Researcher: The target is an MmcQ/YjbR family DNA-binding protein from Coriobacteriia: MTDAELYRVALDSALELPGSVAGCFSDGWEDVRVCGKWFALLTDHGGQLVNLKAEPDDVLELTHAYPSITPGYHMNKRHWVSLRAGEDLDEALVRRLVTDSYLLVVSKLPKRLRPVDPDSFPRG

The starting nanobody is: QLQLVESGGGLVQPGGSLRLSCEASGFDDDDYTMGWYRQAPGKQRELVAYIILTVFTKYADSVKGRFTISRDNAKNTVYLQMNSLRPEDTAIYYCAKSDNDFFLGGLLYWGKGTPVTVSS

A model of the two together, with the target as the first chain:
Amino acid sequence: MTDAELYRVALDSALELPGSVAGCFSDGWEDVRVCGKWFALLTDHGGQLVNLKAEPDDVLELTHAYPSITPGYHMNKRHWVSLRAGEDLDEALVRRLVTDSYLLVVSKLPKRLRPVDPDSFPRG
Amino acid sequence: QLQLVESGGGLVQPGGSLRLSCEASGFDDDDYTMGWYRQAPGKQRELVAYIILTVFTKYADSVKGRFTISRDNAKNTVYLQMNSLRPEDTAIYYCAKSDNDFFLGGLLYWGKGTPVTVSS
Repeated sequence: MTDAELYRVALDSALELPGSVAGCFSDGWEDVRVCGKWFALLTDHGGQLVNLKAEPDDVLELTHAYPSITPGYHMNKRHWVSLRAGEDLDEALVRRLVTDSYLLVVSKLPKRLRPVDPDSFPRG
Repeated sequence: QLQLVESGGGLVQPGGSLRLSCEASGFDDDDYTMGWYRQAPGKQRELVAYIILTVFTKYADSVKGRFTISRDNAKNTVYLQMNSLRPEDTAIYYCAKSDNDFFLGGLLYWGKGTPVTVSS
């Protein structure tokens, strides 16, 4: 998976999710939020990468299993991973990780604000 | 319980320096955006500076080049180094934290404030 493919798949997947809002909080950083909370950040600072939220146990498993996945760049490293271009990543994995990040963030929102039910929303 | 505790305010002469500290507690580990506001007597509370993550900073035009915001992620603490202080910097300084990851778009949580007086 190339840098351009990673960026396109991650951003497109994030923007397809209900209630997603794109932004740019700093030059060279793009973000996608649901109810004001980040679930995907994309940057060319420190190399082309995508930051996604994950449960702490999933962070440990992902960073152990995938050379292209490291603890979150400029993020809380217990709760975020960074995806970089690499042969160990494919579109299906990236889409699933984006959706998982979104649902994790939605599950922490007050129930009345949730765009979807995180327990029943398709994960792909 | 959510809590912001400011310290470091006081009386200083023009041209002097102060360093304000704000320690956050009772928040989730995701404290991405914090900042400082100030309110002079008879004026509206105004943004002084904020920091996103560890490195992305924004300053009011009136303090650029004199004030520096910084953050210690290990201690969940944000600092405001104030140099070349002027009488017009006299205000109560409030630490603020957003529950939104973009500071300007969220609900703000406030500390009690720390007074700064710049006077001869």

Modeller: Every structure and every effect on binding described here comes from computation, with no experiment behind it.

Researcher: Numbering each chain sequentially, what happens with leucine in place of both the binder's Asp29 and Phe56?

Modeller: Predicted binding is weaker. Asp29, in CDR1, ordinarily forms a salt bridge with the target's Arg78, while Phe56, in CDR2, rests against its Phe25, Ser26 and Trp29. Leucine offers neither charge nor ring, but the mutant cannot be placed reliably, so the cause is uncertain.

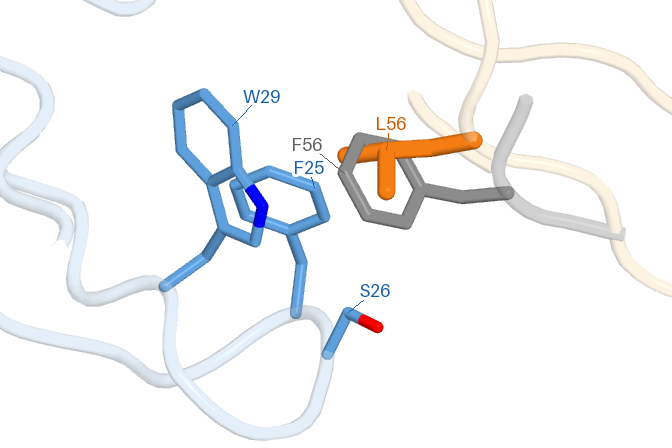
Leucine (new, orange) in place of Phe56 (old, gray), beside target Phe25, Ser26 and Trp29 (blue). Only one of the repeated predictions is pictured each time, with dashes for its possible hydrogen bonds; only those that persist from model to model count as bonds in the text.

Researcher: And serine in place of Asp101, in CDR3?

Modeller: The modelled interaction is essentially unchanged. Serine keeps the hydrogen bonds to the backbone of target Gly36 and Trp38 and adds another to Gly36, perhaps offsetting the lost salt bridge with Lys37. The starting design remains the current lead.

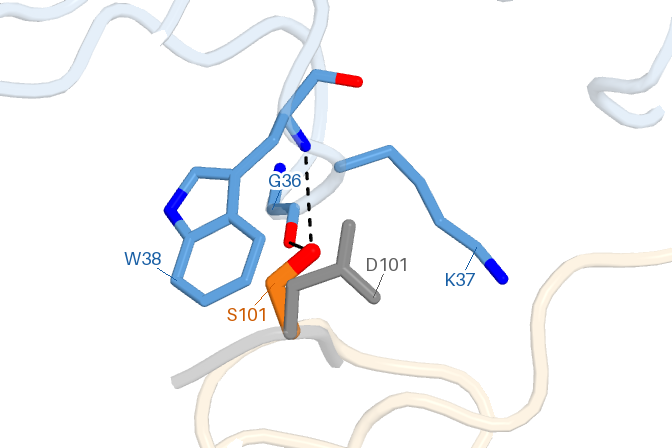
Serine in place of Asp101, with target Gly36, Lys37 and Trp38.

Researcher: What about leucine in place of Ile52 and tyrosine in place of Phe102?

Modeller: This mutant is more likely to bind, by the model, and becomes the current lead. In CDR3, Tyr102 retains the ring's contacts with target Phe25 and Arg33 and adds hydrogen bonds to the target's Asp31 and Cys24 backbone. In CDR2, Leu52 only grazes target Phe25 and Trp38, where isoleucine sits snugly. The new hydroxyl seems the likelier contributor, though the replacements come together.

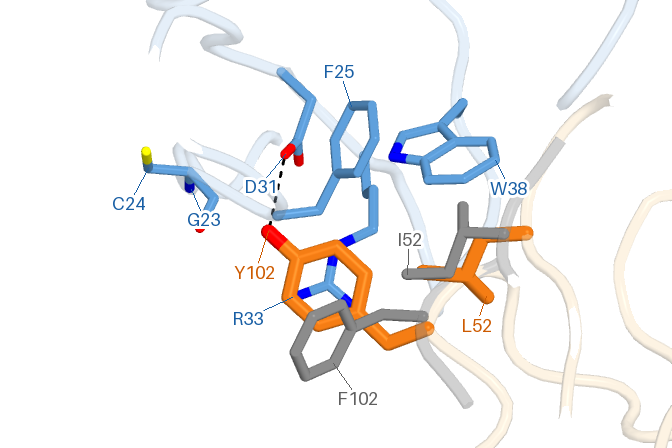
Tyrosine in place of Phe102 and leucine in place of Ile52, with target Cys24, Phe25, Asp31 and Trp38.

Researcher: How does glutamate in place of Asp29 fare, with lysine in place of Tyr102?

Modeller: The modelled interaction gets weaker. The nanobody shifts, and Glu29 merely brushes target Lys37, without aspartate's links to Asn76, Arg78 and His79. Lys102 finds no lasting partner, possibly because a flexible, positive side chain poorly suits a site beside target Arg33.

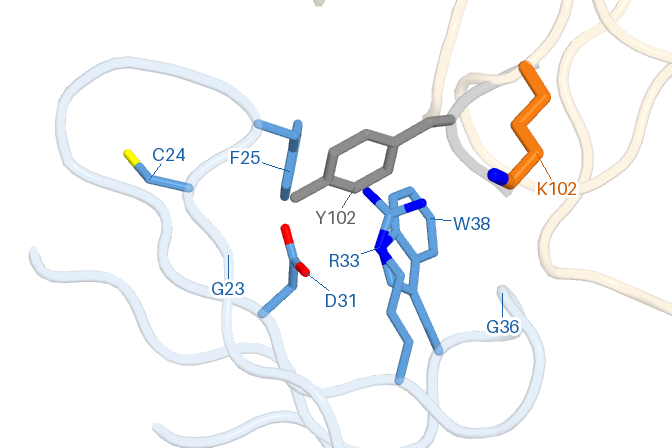
Lysine in place of Tyr102, with target Phe25, Asp31 and Arg33.

Researcher: Take histidine in place of Thr54 and tyrosine in place of Asp99.

Modeller: By the model, that mutant is less likely to bind. Thr54 in CDR2 and Asp99 in CDR3 only skim the target's His74 and Lys37, respectively. No dependable pose emerges for the mutant, and those faint contacts don't explain the result.

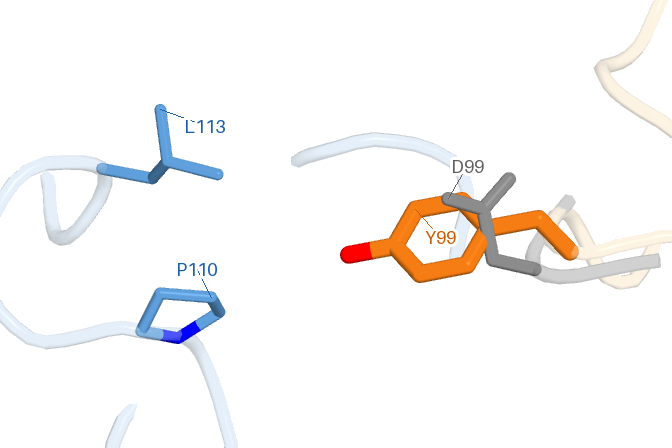
Tyrosine in place of Asp99, with target Pro110 and Leu113.

Researcher: What does serine in place of Asp101 do in the current lead?

Modeller: Predicted binding is stronger, so Ser101 is carried forward. It again trades the salt bridge to target Lys37 for another hydrogen bond to the Gly36 backbone, but now stays against Lys37, and binder Leu53 gains contact with target His74. Since the same replacement is neutral in the starting design, its value apparently depends on Leu52, Tyr102 or both.

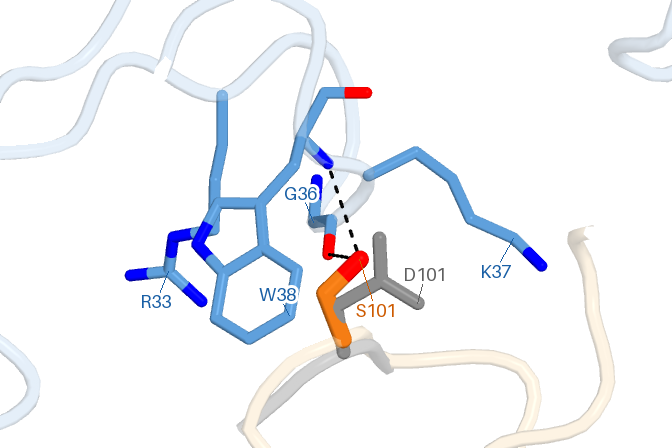
Serine in place of Asp101, with target Arg33, Gly36, Lys37 and Trp38.

Researcher: And isoleucine in place of Phe56, with lysine in place of Tyr102?

Modeller: The modelled interaction gets much weaker. In the current lead both rings lie against target Phe25, with Phe56 also reaching target Trp29. Removing both plausibly strips away the aromatic packing, although the mutant's position is too uncertain to tell.

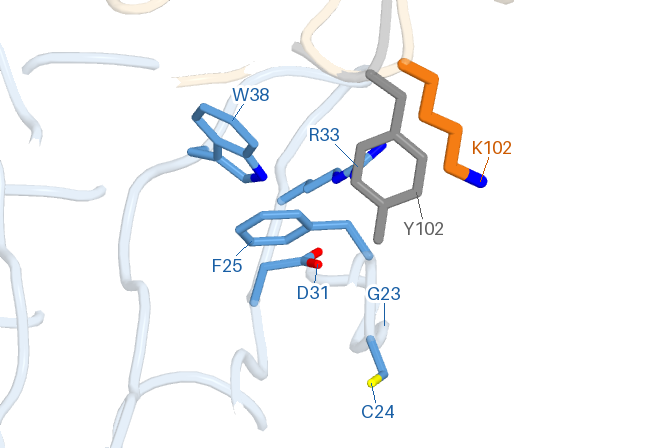
Lysine in place of Tyr102, with target Cys24, Phe25, Asp31 and Arg33.

Researcher: What of glutamate in place of Asp99 and phenylalanine in place of Tyr102?

Modeller: Predicted binding is far weaker. Phe102 still meets target Phe25, Arg33 and Trp38, but the hydrogen bonds to target Cys24 and Asp31 vanish, as does binder Asn100's bond to Arg33. Glu99 gains a backbone hydrogen bond to target Lys37, while the binder's Asp31 loses its salt bridge there. This suggests the hydroxyl matters, without clearing Glu99.

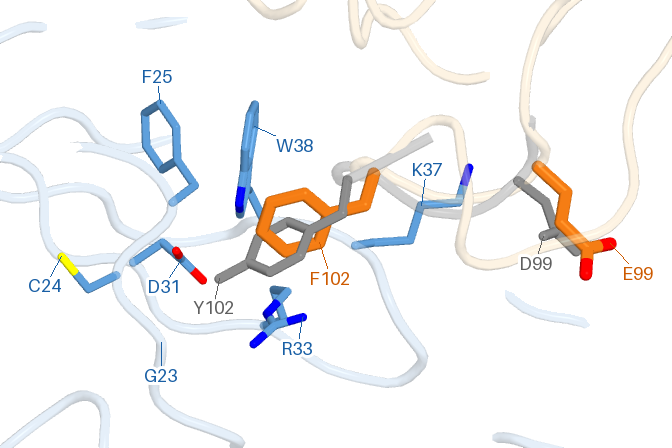
Phenylalanine in place of Tyr102 and glutamate in place of Asp99, with target Cys24, Asp31, Arg33 and Lys37.

Researcher: How about aspartate in place of Tyr32 and serine in place of Leu53?

Modeller: The modelled interaction gets stronger, and both join the current lead. In CDR1, Tyr32 has no stable partner at this stage, whereas Asp32 forms a salt bridge with target Lys37. In CDR2, Ser53 gives up much of leucine's hydrophobic contact but stays against target Trp38 and Met75 and hydrogen-bonds to the His74 backbone.

Nearby acids change partners too: binder Asp29 gains salt bridges to target Lys37 and Lys53, while binder Asp28 and Asp30 lose theirs. Better charge matching, the new hydrogen bond or both could account for the gain.

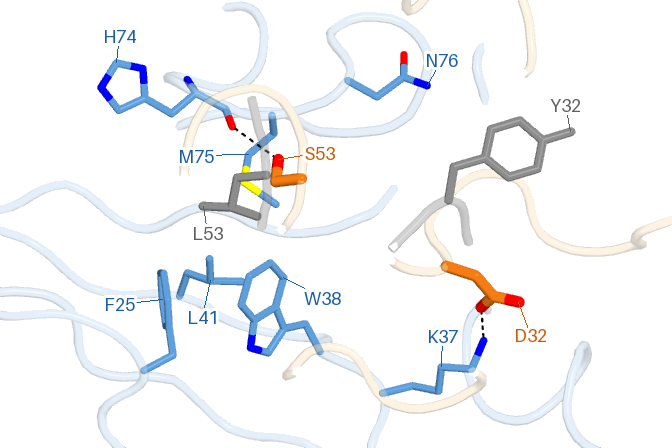
Serine in place of Leu53 and aspartate in place of Tyr32, with target Lys37, Trp38, His74 and Met75.

Researcher: Consider glutamine in place of Thr54 and tyrosine in place of Ser101.

Modeller: That mutant is much less likely to bind, by the model. Both original residues hydrogen-bond to the target's backbone, Thr54 at His74 and Ser101 at Gly36 and Trp38. Larger side chains may prevent so close an approach, but there is no trustworthy pose to confirm it.

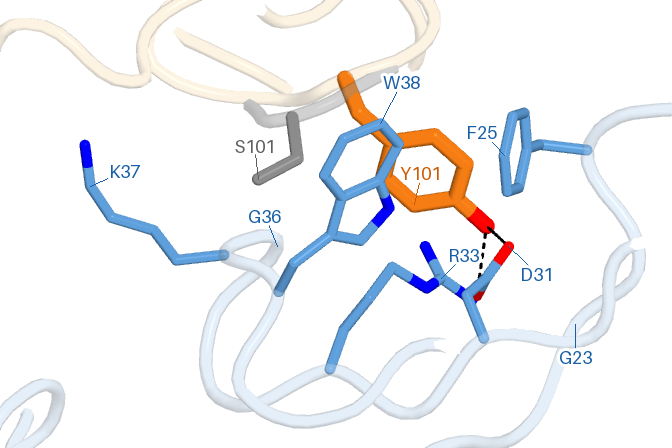
Tyrosine in place of Ser101, with target Gly36, Lys37 and Trp38.

Researcher: What follows from asparagine in place of Ser53 and lysine in place of Phe56?

Modeller: Predicted binding is weaker. Asn53 still touches target Trp38 and Met75 but lacks serine's bond to the His74 backbone. Lys56 reaches only target Ser26, leaving Phe25, Trp29 and His74. Binder Val55 takes up contact with the first two rings, apparently without making up the difference.

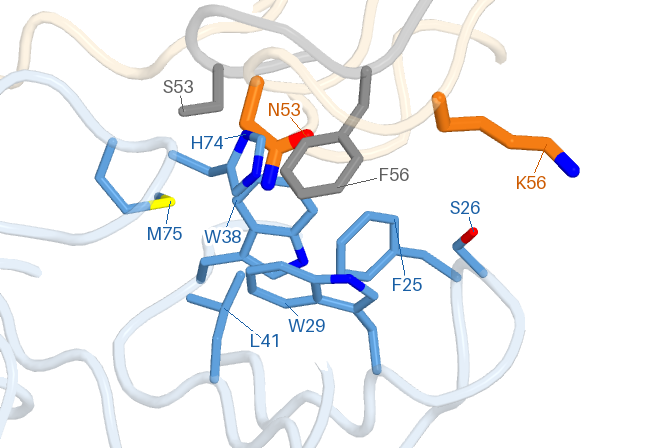
Asparagine in place of Ser53 and lysine in place of Phe56, with target Phe25, Trp29, Trp38 and His74.

Researcher: And glutamine in place of Val55, with serine in place of Tyr102?

Modeller: The modelled interaction becomes far weaker. Gln55 loses valine's hold on target His74, and neighbouring binder Ser53 loses its hydrogen bond there. Ser102 touches only target Trp38; its hydroxyl presumably sits on too short a side chain to reach tyrosine's partners.

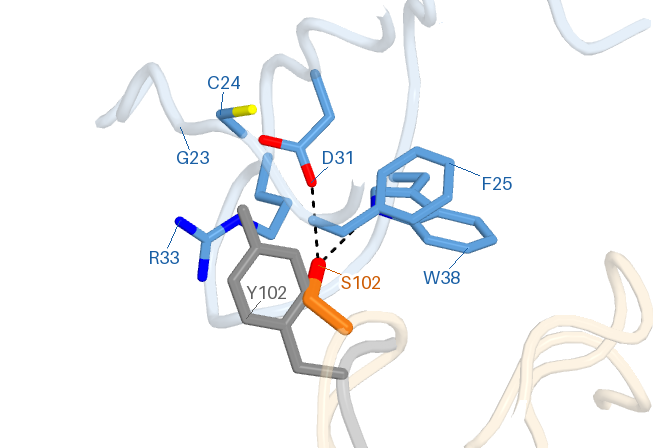
Serine in place of Tyr102, with target Cys24, Phe25, Asp31 and Trp38.

Researcher: What about tyrosine in place of both the binder's Asp30 and Asp31?

Modeller: Binding is much less likely, by the model. In the current lead, Asp30 hydrogen-bonds to target His79, and binder Asp31 pairs with target Lys53 and hydrogen-bonds to Trp80. The mutant has no reliable placement, so lost charge and added bulk in CDR1 are both possible causes.

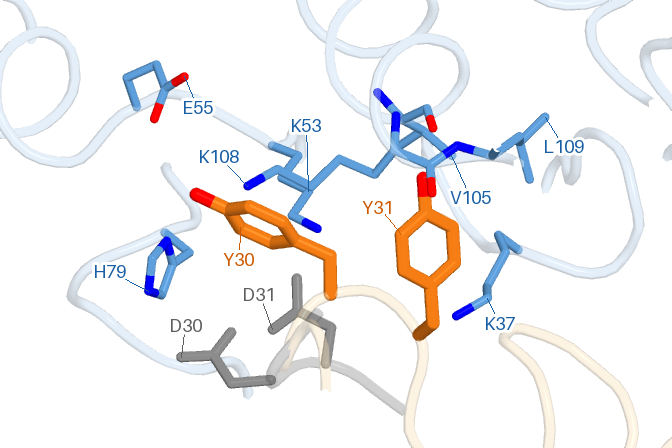
Tyrosine in place of binder Asp30 and Asp31, overlaid on the current lead's pose, with target Lys37, Lys53 and His79.

Researcher: How does tyrosine in place of Phe56 do, with lysine in place of Ser101?

Modeller: Predicted binding is much weaker. Phe56 sits among target Phe25, Trp29 and His74, where a hydroxyl might be awkward, and lysine would put a long, positive side chain near target Lys37, where serine bonds to the backbone. Both ideas are conjecture, as the new contacts are unresolved.

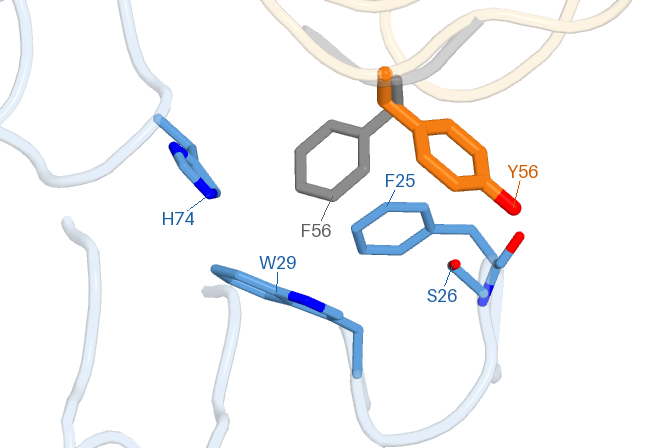
Tyrosine in place of Phe56, overlaid on the current lead's pose, with target Phe25, Ser26, Trp29 and His74.

Researcher: And histidine in place of Asn100 alone?

Modeller: The modelled interaction gets far weaker. Asn100, in CDR3, hydrogen-bonds to target Arg33 and nestles against Gly36. This single replacement shows that the position is sensitive. A ring may fit less well than the compact amide, though no credible pose shows how.

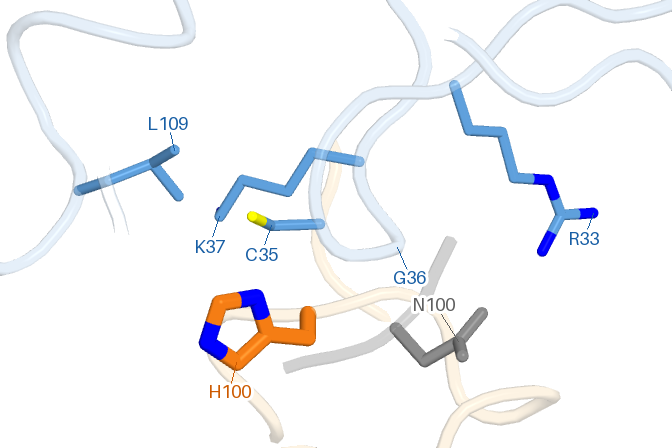
Histidine in place of Asn100, with target Arg33, Cys35 and Gly36.

Researcher: What does methionine in place of Tyr102 do?

Modeller: It makes the nanobody far less likely to bind, by the model. Its contacts cannot be assigned, but methionine has neither a ring to lay against target Phe25 nor a hydroxyl for target Cys24 and Asp31. Hydrophobicity alone seems insufficient here.

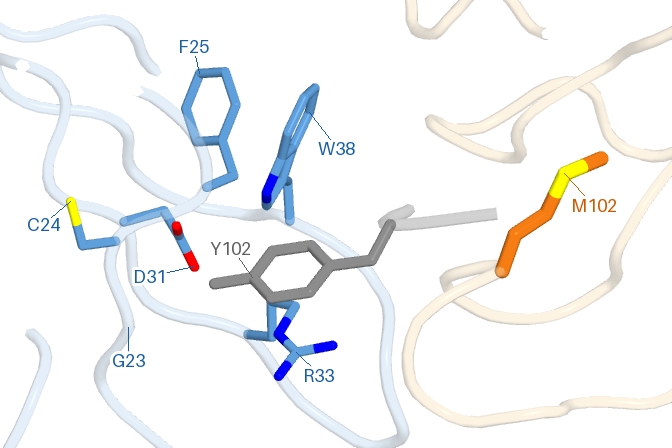
Methionine in place of Tyr102, overlaid on the current lead's pose, with target Cys24, Phe25 and Asp31.

Researcher: Take asparagine in place of Asp28 and phenylalanine in place of Tyr102.

Modeller: Predicted binding is far weaker, and the complex has no well-defined arrangement. Asp28, in CDR1, only brushes target Lys108, so suspicion falls on losing Tyr102's hydrogen bonds, although removing a negative charge may also contribute.

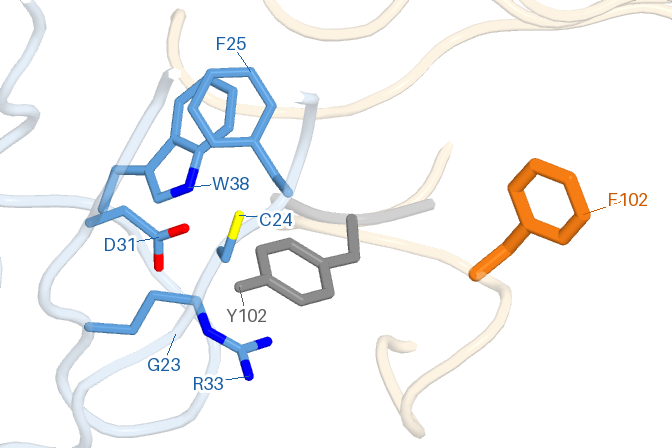
Phenylalanine in place of Tyr102, overlaid on the current lead's pose, with target Cys24, Asp31 and Arg33.

Researcher: And valine in place of Asn100, with lysine in place of Tyr102?

Modeller: The modelled interaction gets much weaker. Both original residues engage target Arg33. Valine's side chain cannot hydrogen-bond to it and lysine could repel it, but without a dependable pose that remains inference.

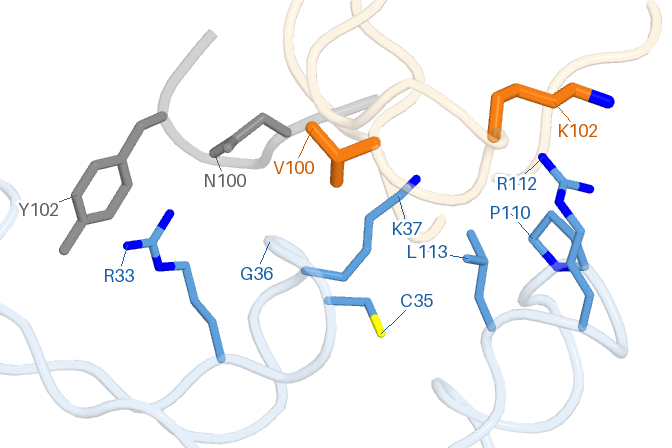
Lysine in place of Tyr102 and valine in place of Asn100, overlaid on the current lead's pose, with target Arg33, Gly36 and Lys37.

Researcher: Which design comes out best overall?

Modeller: The one carrying Asp32, Leu52, Ser53, Ser101 and Tyr102. Its predicted binding is far stronger than the starting design's, and its interface is modelled with confidence: QLQLVESGGGLVQPGGSLRLSCEASGFDDDDDTMGWYRQAPGKQRELVAYILSTVFTKYADSVKGRFTISRDNAKNTVYLQMNSLRPEDTAIYYCAKSDNSYFLGGLLYWGKGTPVTVSS

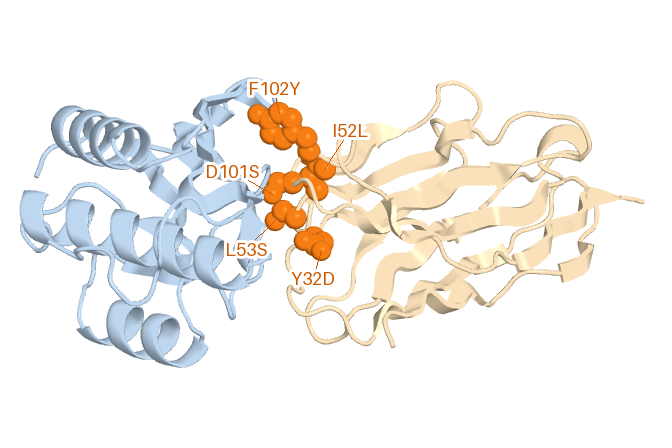
The whole final complex, with the target pale blue, the binder pale orange and side chains that differ from the start as orange spheres.

Researcher: So what does this target want from a binder?

Modeller: The predictions favor an acidic CDR1, with aspartates at 29 to 32 facing the target's Lys37, Lys53, His79 and Trp80. In CDR2 they favor small polar residues at 53 and 54 that bond to the backbone of target His74, flanked by hydrophobic ones: Leu52 on target Trp38, Val55 on His74, and Phe56 on Phe25 and Trp29. These preferences rest on paired replacements, so individual contributions are uncertain.

The clearest evidence is in CDR3, where the predictions favor asparagine at 100 for target Arg33, serine at 101 for the backbone of target Gly36 and Trp38, and tyrosine at 102, with its ring on target Phe25 and its hydroxyl reaching Cys24 and Asp31. They argue against bulky residues at 30, 31, 54, 100 and 101, against lysine at 56, 101 or 102, and against giving up either the ring or the hydroxyl of Tyr102.